# Mutating a nanobody against a Nitrosotenuis DUF4258 protein

The target, a DUF4258 domain-containing protein from Nitrosotenuis (possibly a single domain of it): MGSSLGSTQPNRLRVIFTDHARSRAVDRGIDENEIVRIVNNPIEEIFDQKNSNFKCYGQAMDYYIKQTRYLMIVHSGKFNNSVKIITSMWIDPQGLQFYGFNKI

The starting nanobody: QVQLQESGGGLVQAGGSLRLSCAASERIFRLPAMGWFRQAPGREREFLAQIRRKDGKTYYAESVKDRTTISRDNAKNTVYLEMNNLNADDTGIYFCAASPVGDDTEVEEYAYWGQGTQVTVSS

In silico complex, binder last:
């Protein structure tokens, strides 16, 4: 029995967007698919104790200016194989350093 | 080593005014945006005002925009918050904060925070 026990999508993280997170992505010209890709495999992730949430980043193409940029994502952390996106923003390397990232 | 220091809090009479100062290190003062937030007991931090470094544009929360002014003094690396016509709902801890992005006013975009200064409005 158990023909689906191995699942076709093992370990896939369910990424949940609030209306707020979607609205900010639209306003900032950020592709939600890039948010999903980065949160699944970020360059670096840190815990923000002040806000009790997580920050991570990766690289994505900004098609408006035709440049690869860093995209930082604020999220709830993993719970029950899911993650809620709180917001996302374009950021430069100096900005990442101010947030406390170290792999830049 | 890097600091934001608020000052000017304390006890204020209802109907009065406050003027808060936020002294920043040169490194923090050069960030794209600085802002003020406040936190009433049992509540989340509430955005009050932001000032952008490059063009001096200011942004205010709708609830306080008619009686609030944010400004900066580049010679002193200091940002100010002035608020008039205070009432009991203005009681709380007031925080200065700085954002390396300056793209929005959301609390999550601010990387540096002061320790806060208590403002108490008495009737």
């Amino acid at each position: 029995m158990g023909s689906s026990l191995g699942s076709t999508q093992p370990n896939r993280l369910r990424v949940i967007f609030t209306d707020h997170a979607r609205s900010r992505a639209v306003d900032r010209g950020i592709d939600e698919n890039e948010i999903v890709r980065i949160v699944n495999n970020p360059i670096e992730e840190i815990f923000d104790q002040k806000n009790s949430n997580f920050k991570c980043y990766g690289q994505a193409m900004d098609y408006y200016i035709k440049q690869t940029r860093y995209l930082m994502i604020v999220h709830s952390g993993k719970f029950n194989n899911s993650v809620k996106i709180i917001t996302s923003m374009w950021i430069d390397p100096q900005g990442l350093q101010f947030y406390g990232f170290n792999k830049i | 080593q890097v600091q934001l220091q608020e000052s000017g809090g304390g006890l204020v009479q209802a109907g009065g005014s406050l003027r808060l100062s936020c002294a920043a290190s040169e490194r923090i003062f050069r960030l794209p945006a600085m802002g003020w937030f406040r936190q009433a007991p049992g509540r989340e931090r509430e955005f009050l005002a932001q000032i952008r470094r490059k063009d001096g544009k200011t942004y205010y929360a709708e609830s306080v925009k008619d009686r609030t002014t944010i400004s900066r003094d580049n010679a002193k690396n200091t940002v100010y918050l002035e608020m008039n016509n205070l009432n009991a709902d203005d009681t709380g801890i007031y925080f200065c904060a700085a954002s390396p992005v300056g793209d929005d006013t959301e609390v999550e975009e601010y990387a540096y925070w002061g320790q806060g200064t208590q403002v108490t409005v008495s009737s």

The target site combined a basic helical patch (His20, Arg24, Arg28), a largely hydrophobic strand surface (Met72, Val74, Ile86, Thr87, Met89) and the helical aromatics Phe98 and Tyr99. The binder approached mainly through CDR3, while CDR1 reached target Phe98 and the framework met target loop residues Lys50 and Asn51.

All structures and binding outcomes here were computed, and none was measured. Each design mutated the parent sequence, meaning the best binder so far, and was compared with it. Numbering is sequential along each chain rather than by an antibody scheme.

## Val107→Phe

Val107 in CDR3 only grazed target Asn51. Mutating it to Phe was expected to hurt binding. No reliable pose emerged, so the cause was unclear, though the ring may have lacked room.

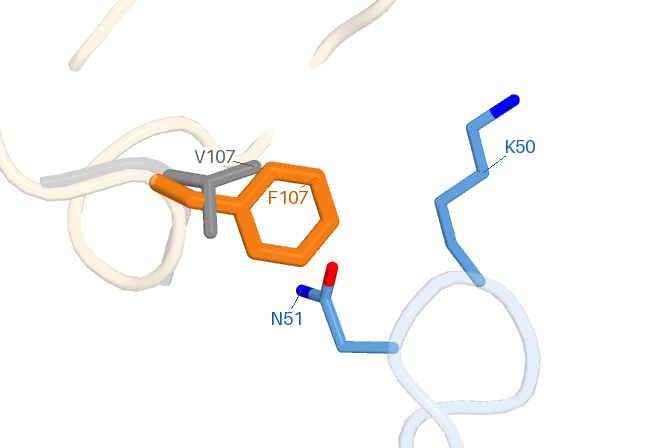
Val107→Phe overlaid on the parent pose near target Lys50 and Asn51, with the old side chain gray, the new one orange and target residues blue. These views use one predicted model apiece and draw its polar contacts as dashes; the discussion ignores those that don't recur across predictions.

## Glu109→Met

Glu109 in CDR3 formed a salt bridge with target Arg28, lay against Met89 and made a backbone hydrogen bond to Tyr99. With Met here, the modelled interface improved greatly, and this became the parent sequence.

Met109 traded the salt bridge for contact with target Met72 and kept the rest. Binder Tyr112 gained a hydrogen bond to the target Phe98 backbone, while binder Asp103 lost its salt bridge. In this background, hydrophobic packing apparently outweighed the lost charge pairs.

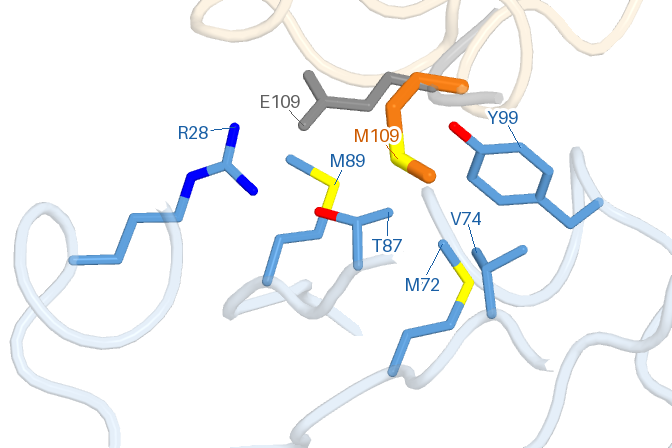
Glu109→Met with target Arg28, Met72, Met89 and Tyr99.

## Leu31→Ser

Leu31 in CDR1 rested on target Phe98. The Ser mutant came out far behind in the prediction. Ser still reached the ring, but binder Arg27 no longer did. A small polar side chain probably covered this aromatic surface poorly.

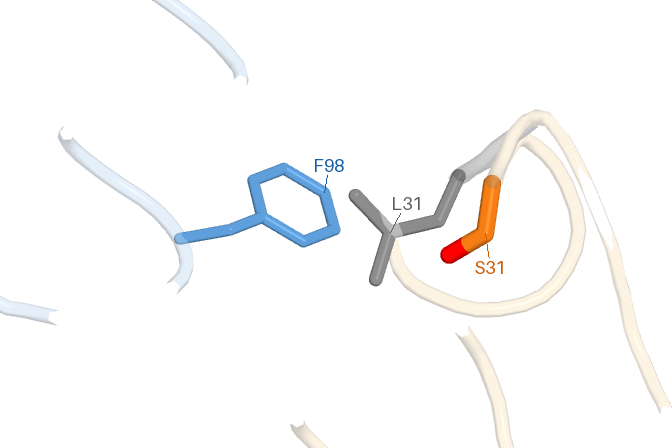
Leu31→Ser beside target Phe98.

## Glu106→Asp and Ala111→His

In CDR3, Glu106 touched target His20 and paired with Arg24, while Ala111 sat against target Tyr99. Together, the mutations were predicted to destabilize the complex strongly.

Asp106 kept the salt bridge but left His20, and His111 added a hydrogen bond to the Tyr99 backbone. Lost packing or crowding could have been responsible, but this design could not separate them.

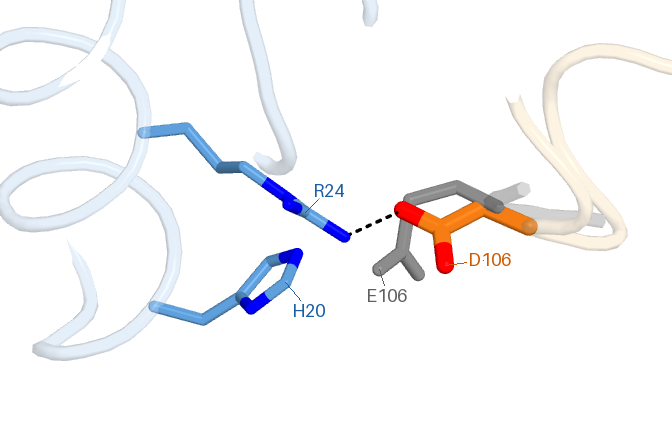
Glu106→Asp near target His20 and Arg24.

## Pro100→Tyr and Val101→Ala

In CDR3, Pro100 lay on target Phe98 and Tyr99, and Val101 on Met89. The double mutant scored far below the parent sequence.

Tyr100 spread onto target Gln94 and Gly95 and hydrogen-bonded to Asp92, while Ala101 still reached Met89. The contacts did not explain the loss, although removing proline may have loosened the loop.

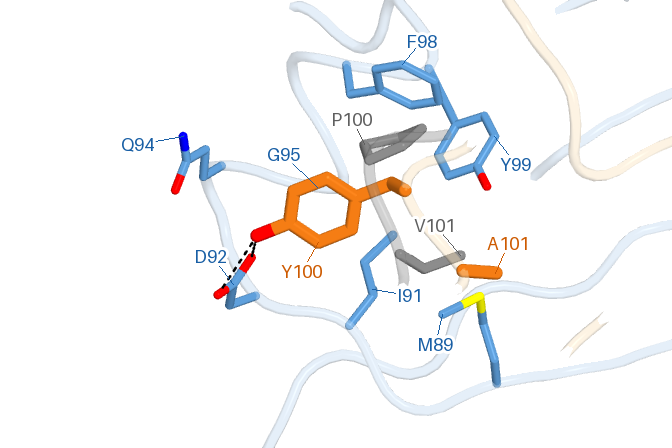
Pro100→Tyr and Val101→Ala near target Met89, Asp92, Phe98 and Tyr99.

## Ala111→Val

Ala111, which contacted target Tyr99, was now mutated alone. Val was expected to hurt binding badly. It touched both Phe98 and Tyr99, but binder framework residue Arg45 lost its hold on target Lys50 and Asn51. Even modest extra bulk may have changed how the nanobody sat.

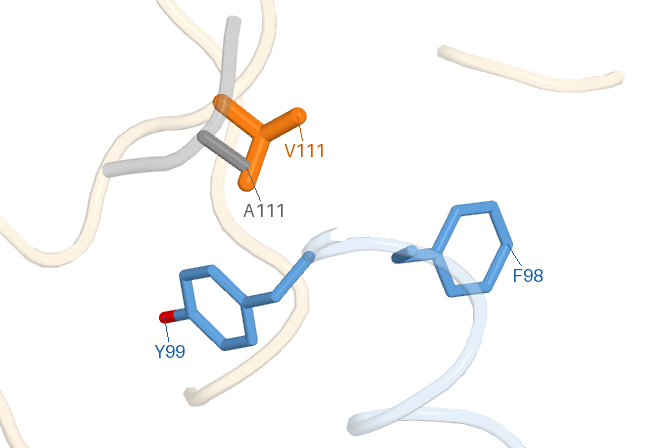
Ala111→Val against target Phe98 and Tyr99.

## Leu31→Phe

Leu31, the CDR1 contact with target Phe98, was next made aromatic. The modelled interface deteriorated sharply. Phe31 and binder Pro32 both met Phe98, but binder Arg27 and Tyr112 lost their contact and hydrogen bond with it, respectively. Since Ser also fared poorly, leucine's size and shape probably mattered.

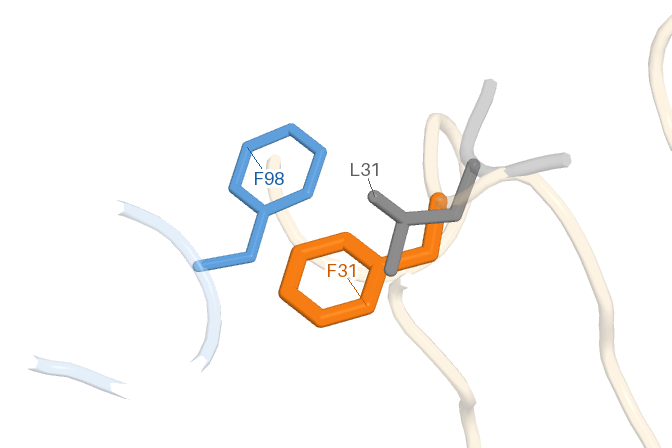
Leu31→Phe beside target Phe98.

## Arg27→Val and Asp103→Arg

Arg27 in CDR1 leaned on target Phe98, while Asp103 in CDR3 only brushed target Arg28 and Met89. The pair came out well behind in the prediction, with no dependable pose. Arg103 might have been repelled by the basic patch, but shortening residue 27 could also have mattered.

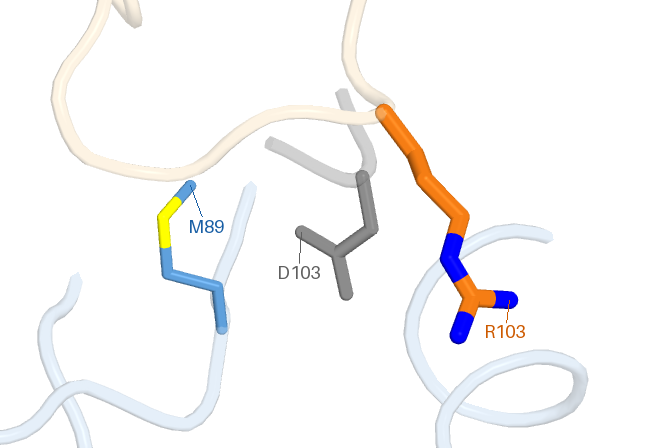
Asp103→Arg near target Met89.

## Asp104→Trp

Asp104 in CDR3 made a salt bridge with target Arg28. Trp was predicted to destabilize the complex severely, and the binder could not be placed with confidence. A bulky neutral ring was probably a poor substitute for a carboxylate facing arginine.

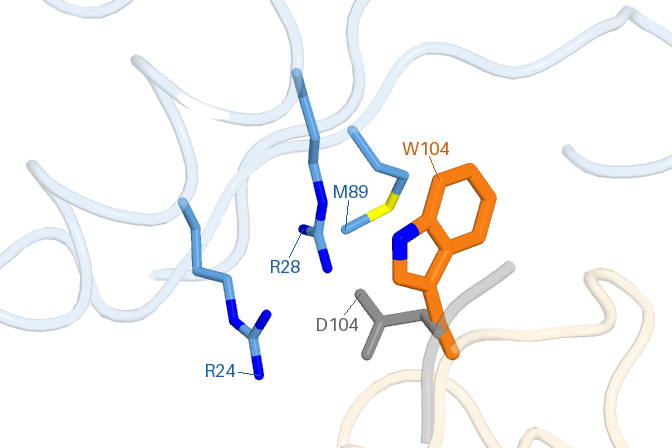
Asp104→Trp near target Arg24, Arg28 and Met89.

## Pro100→Met and Tyr110→Met

Pro100 contacted target Phe98 and Tyr99, whereas Tyr110, also in CDR3, had no consistent partner on the target. This design scored far below the parent sequence, and its pose was uncertain. Either residue might have supported the loop's shape, and neither mutation was tested alone.

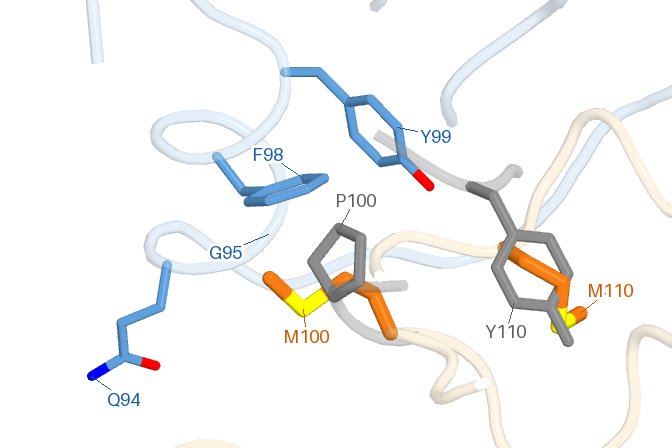
Pro100→Met and Tyr110→Met near target Gln94, Gly95, Phe98 and Tyr99.

## Glu108→Trp and Met109→Trp

Glu108 in CDR3 lay on target Val74 and Ile86, with a backbone hydrogen bond to Lys55. Met109 contacted target Met72, Met89 and Tyr99. Mutating both to Trp was expected to hurt greatly. No convincing pose was found, perhaps because adjacent indole rings overfilled the space against the strands.

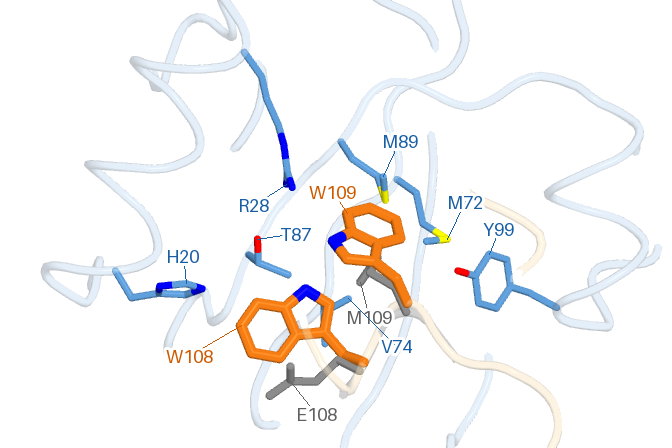
Glu108→Trp and Met109→Trp overlaid on the parent pose near target Met72, Val74, Met89 and Tyr99.

## Tyr112→Met

Tyr112 in CDR3 pressed against target Phe98 and hydrogen-bonded to its backbone. The Met mutant came out ahead in the prediction and became the parent sequence, carrying Met109 and Met112.

Met112 kept the packing without the hydrogen bond. Binder Ile28 now reached target Phe98, binder Pro100 met Gly95, and binder Glu106 paired with Arg28. A flexible side chain may have let its neighbours settle closer.

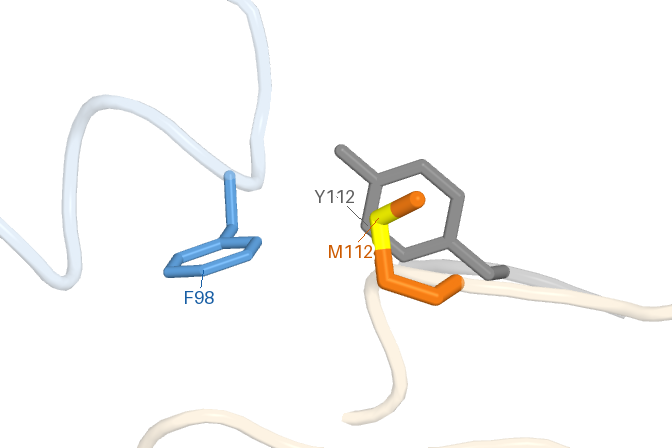
Tyr112→Met against target Phe98.

## Glu106→Asp

Glu106 now touched and hydrogen-bonded to target His20 and Thr87, besides pairing with Arg28. Shortening it to Asp left the modelled interface about as good as before, and the mutation was not kept.

Asp106 retained the His20 hydrogen bond and switched to target Arg24, so either acid seemed to suit this patch. That cast suspicion on His111 in the earlier pair, although the background differed.

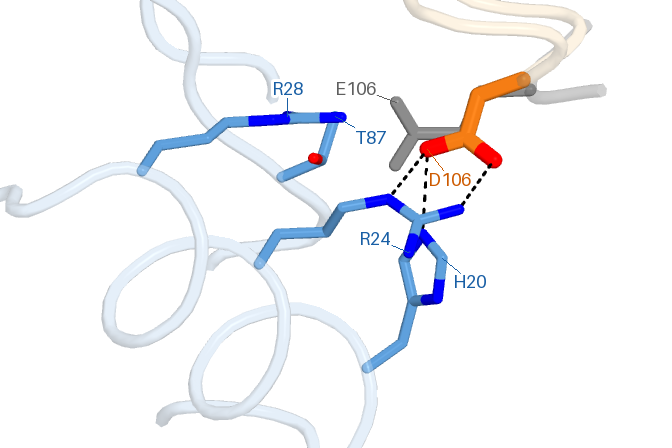
Glu106→Asp among target His20, Arg24, Arg28 and Thr87.

## Glu106→Asp and Met109→Glu

Glu106 engaged target His20, Arg28 and Thr87, while Met109 covered target Met72, Thr87 and Met89 and bonded to Tyr99 through its backbone. Together, these mutations were predicted to stabilize the complex, and both entered the parent sequence.

Asp106 bridged to target Arg24 and Arg28 while keeping His20. Glu109 regained Arg28 and retained Met89 and Tyr99, and binder Glu108 moved its backbone hydrogen bond from target Lys55 to Tyr99. Because Asp106 alone had been neutral, restoring Glu109 appeared to make the difference here. The preferred residue at 109 thus seemed to depend on its neighbours.

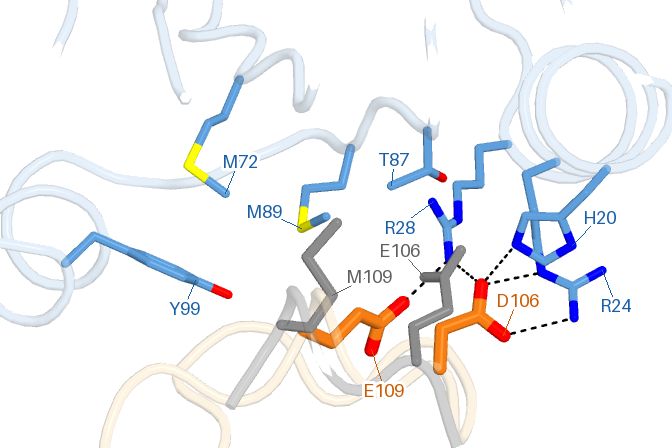
Glu106→Asp and Met109→Glu with target His20, Arg24, Arg28, Met89 and Tyr99.

## Glu108→Trp

Glu108 now rested on target Val74 and Thr87, with its backbone bonded to Tyr99. The Trp mutant scored below the parent sequence.

The ring also reached target His20, Asn51 and Ile86, but the backbone bond returned to Lys55. Binder Val101 lost target Ile91, and binder Asp103 replaced Asp106 in pairing with Arg28. The broader contact probably came at the cost of the loop's fit.

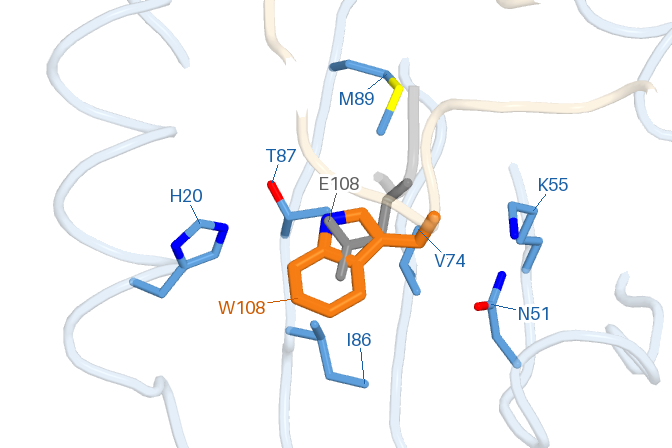
Glu108→Trp among target His20, Asn51, Lys55, Val74, Ile86 and Thr87.

## Glu108→Ile

Glu108, still against target Val74, Thr87 and Tyr99, was next mutated to Ile. The modelled interface deteriorated drastically, leaving no trustworthy pose. As with Trp, hydrophobicity alone seemed a poor replacement for a flexible, polar-tipped side chain.

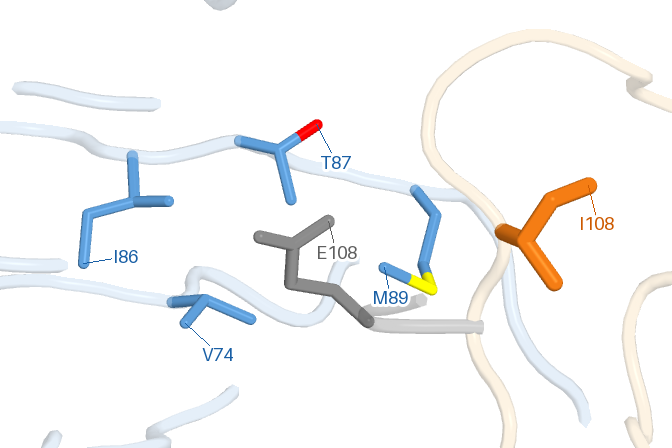
Glu108→Ile overlaid on the parent pose near target Val74, Ile86, Thr87 and Met89.

## Glu109→Asp and Ala111→Lys

Glu109 engaged target Arg28, Met89 and Tyr99, and Ala111 sat against target Phe98 and Tyr99. This pair came out far behind in the prediction.

The pose shifted. Asp109 kept only its salt bridge, Lys111 touched only Phe98, and binder Arg27 and Arg45 lost their target contacts. A shorter acid, added bulk at 111, or both may have displaced the loop.

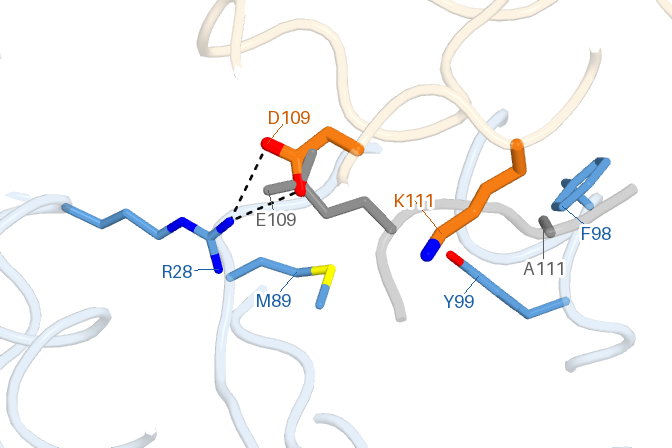
Glu109→Asp and Ala111→Lys near target Arg28, Met89, Phe98 and Tyr99.

## The overall best design

The best design differed from the start only by Glu106→Asp and Tyr112→Met, since position 109 had returned to Glu. It scored far above the starting nanobody, with a confidently predicted interface.

Its sequence: QVQLQESGGGLVQAGGSLRLSCAASERIFRLPAMGWFRQAPGREREFLAQIRRKDGKTYYAESVKDRTTISRDNAKNTVYLEMNNLNADDTGIYFCAASPVGDDTDVEEYAMWGQGTQVTVSS

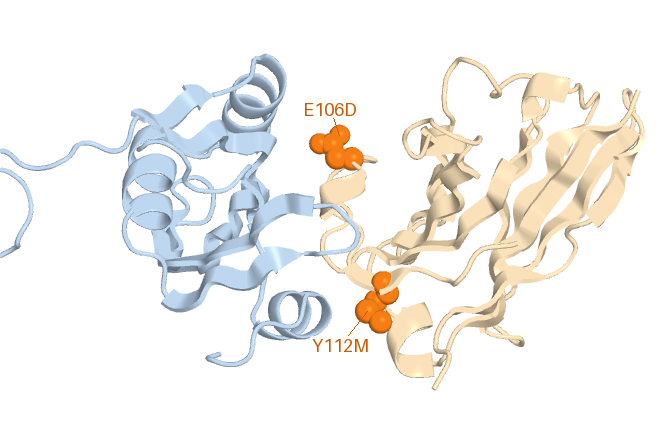
The final complex, with the target pale blue, the binder pale orange and side chains that differ from the start as orange spheres.

## What this target wants from a binder

The predictions favored acids at binder positions 104 and 106, facing target Arg24 and Arg28. Position 109 suited a long, unbranched side chain that reached target Met89: Met in the starting background, but Glu alongside Asp106 and Met112. Glu108 was preferred against the target strands.

Around target Phe98 and Tyr99, the predictions favored Leu31, a small Ala111 and a flexible Met112. Binder Arg27, Pro100 and Val101 also carried contacts, though they were only mutated in pairs.

The mutations to avoid were those that enlarged 111, swapped Leu31 for Ser or Phe, made 108 hydrophobic, or put large rings at 104 or 107. Extra contacts were a poor guide when they disturbed the fit of the surrounding loop.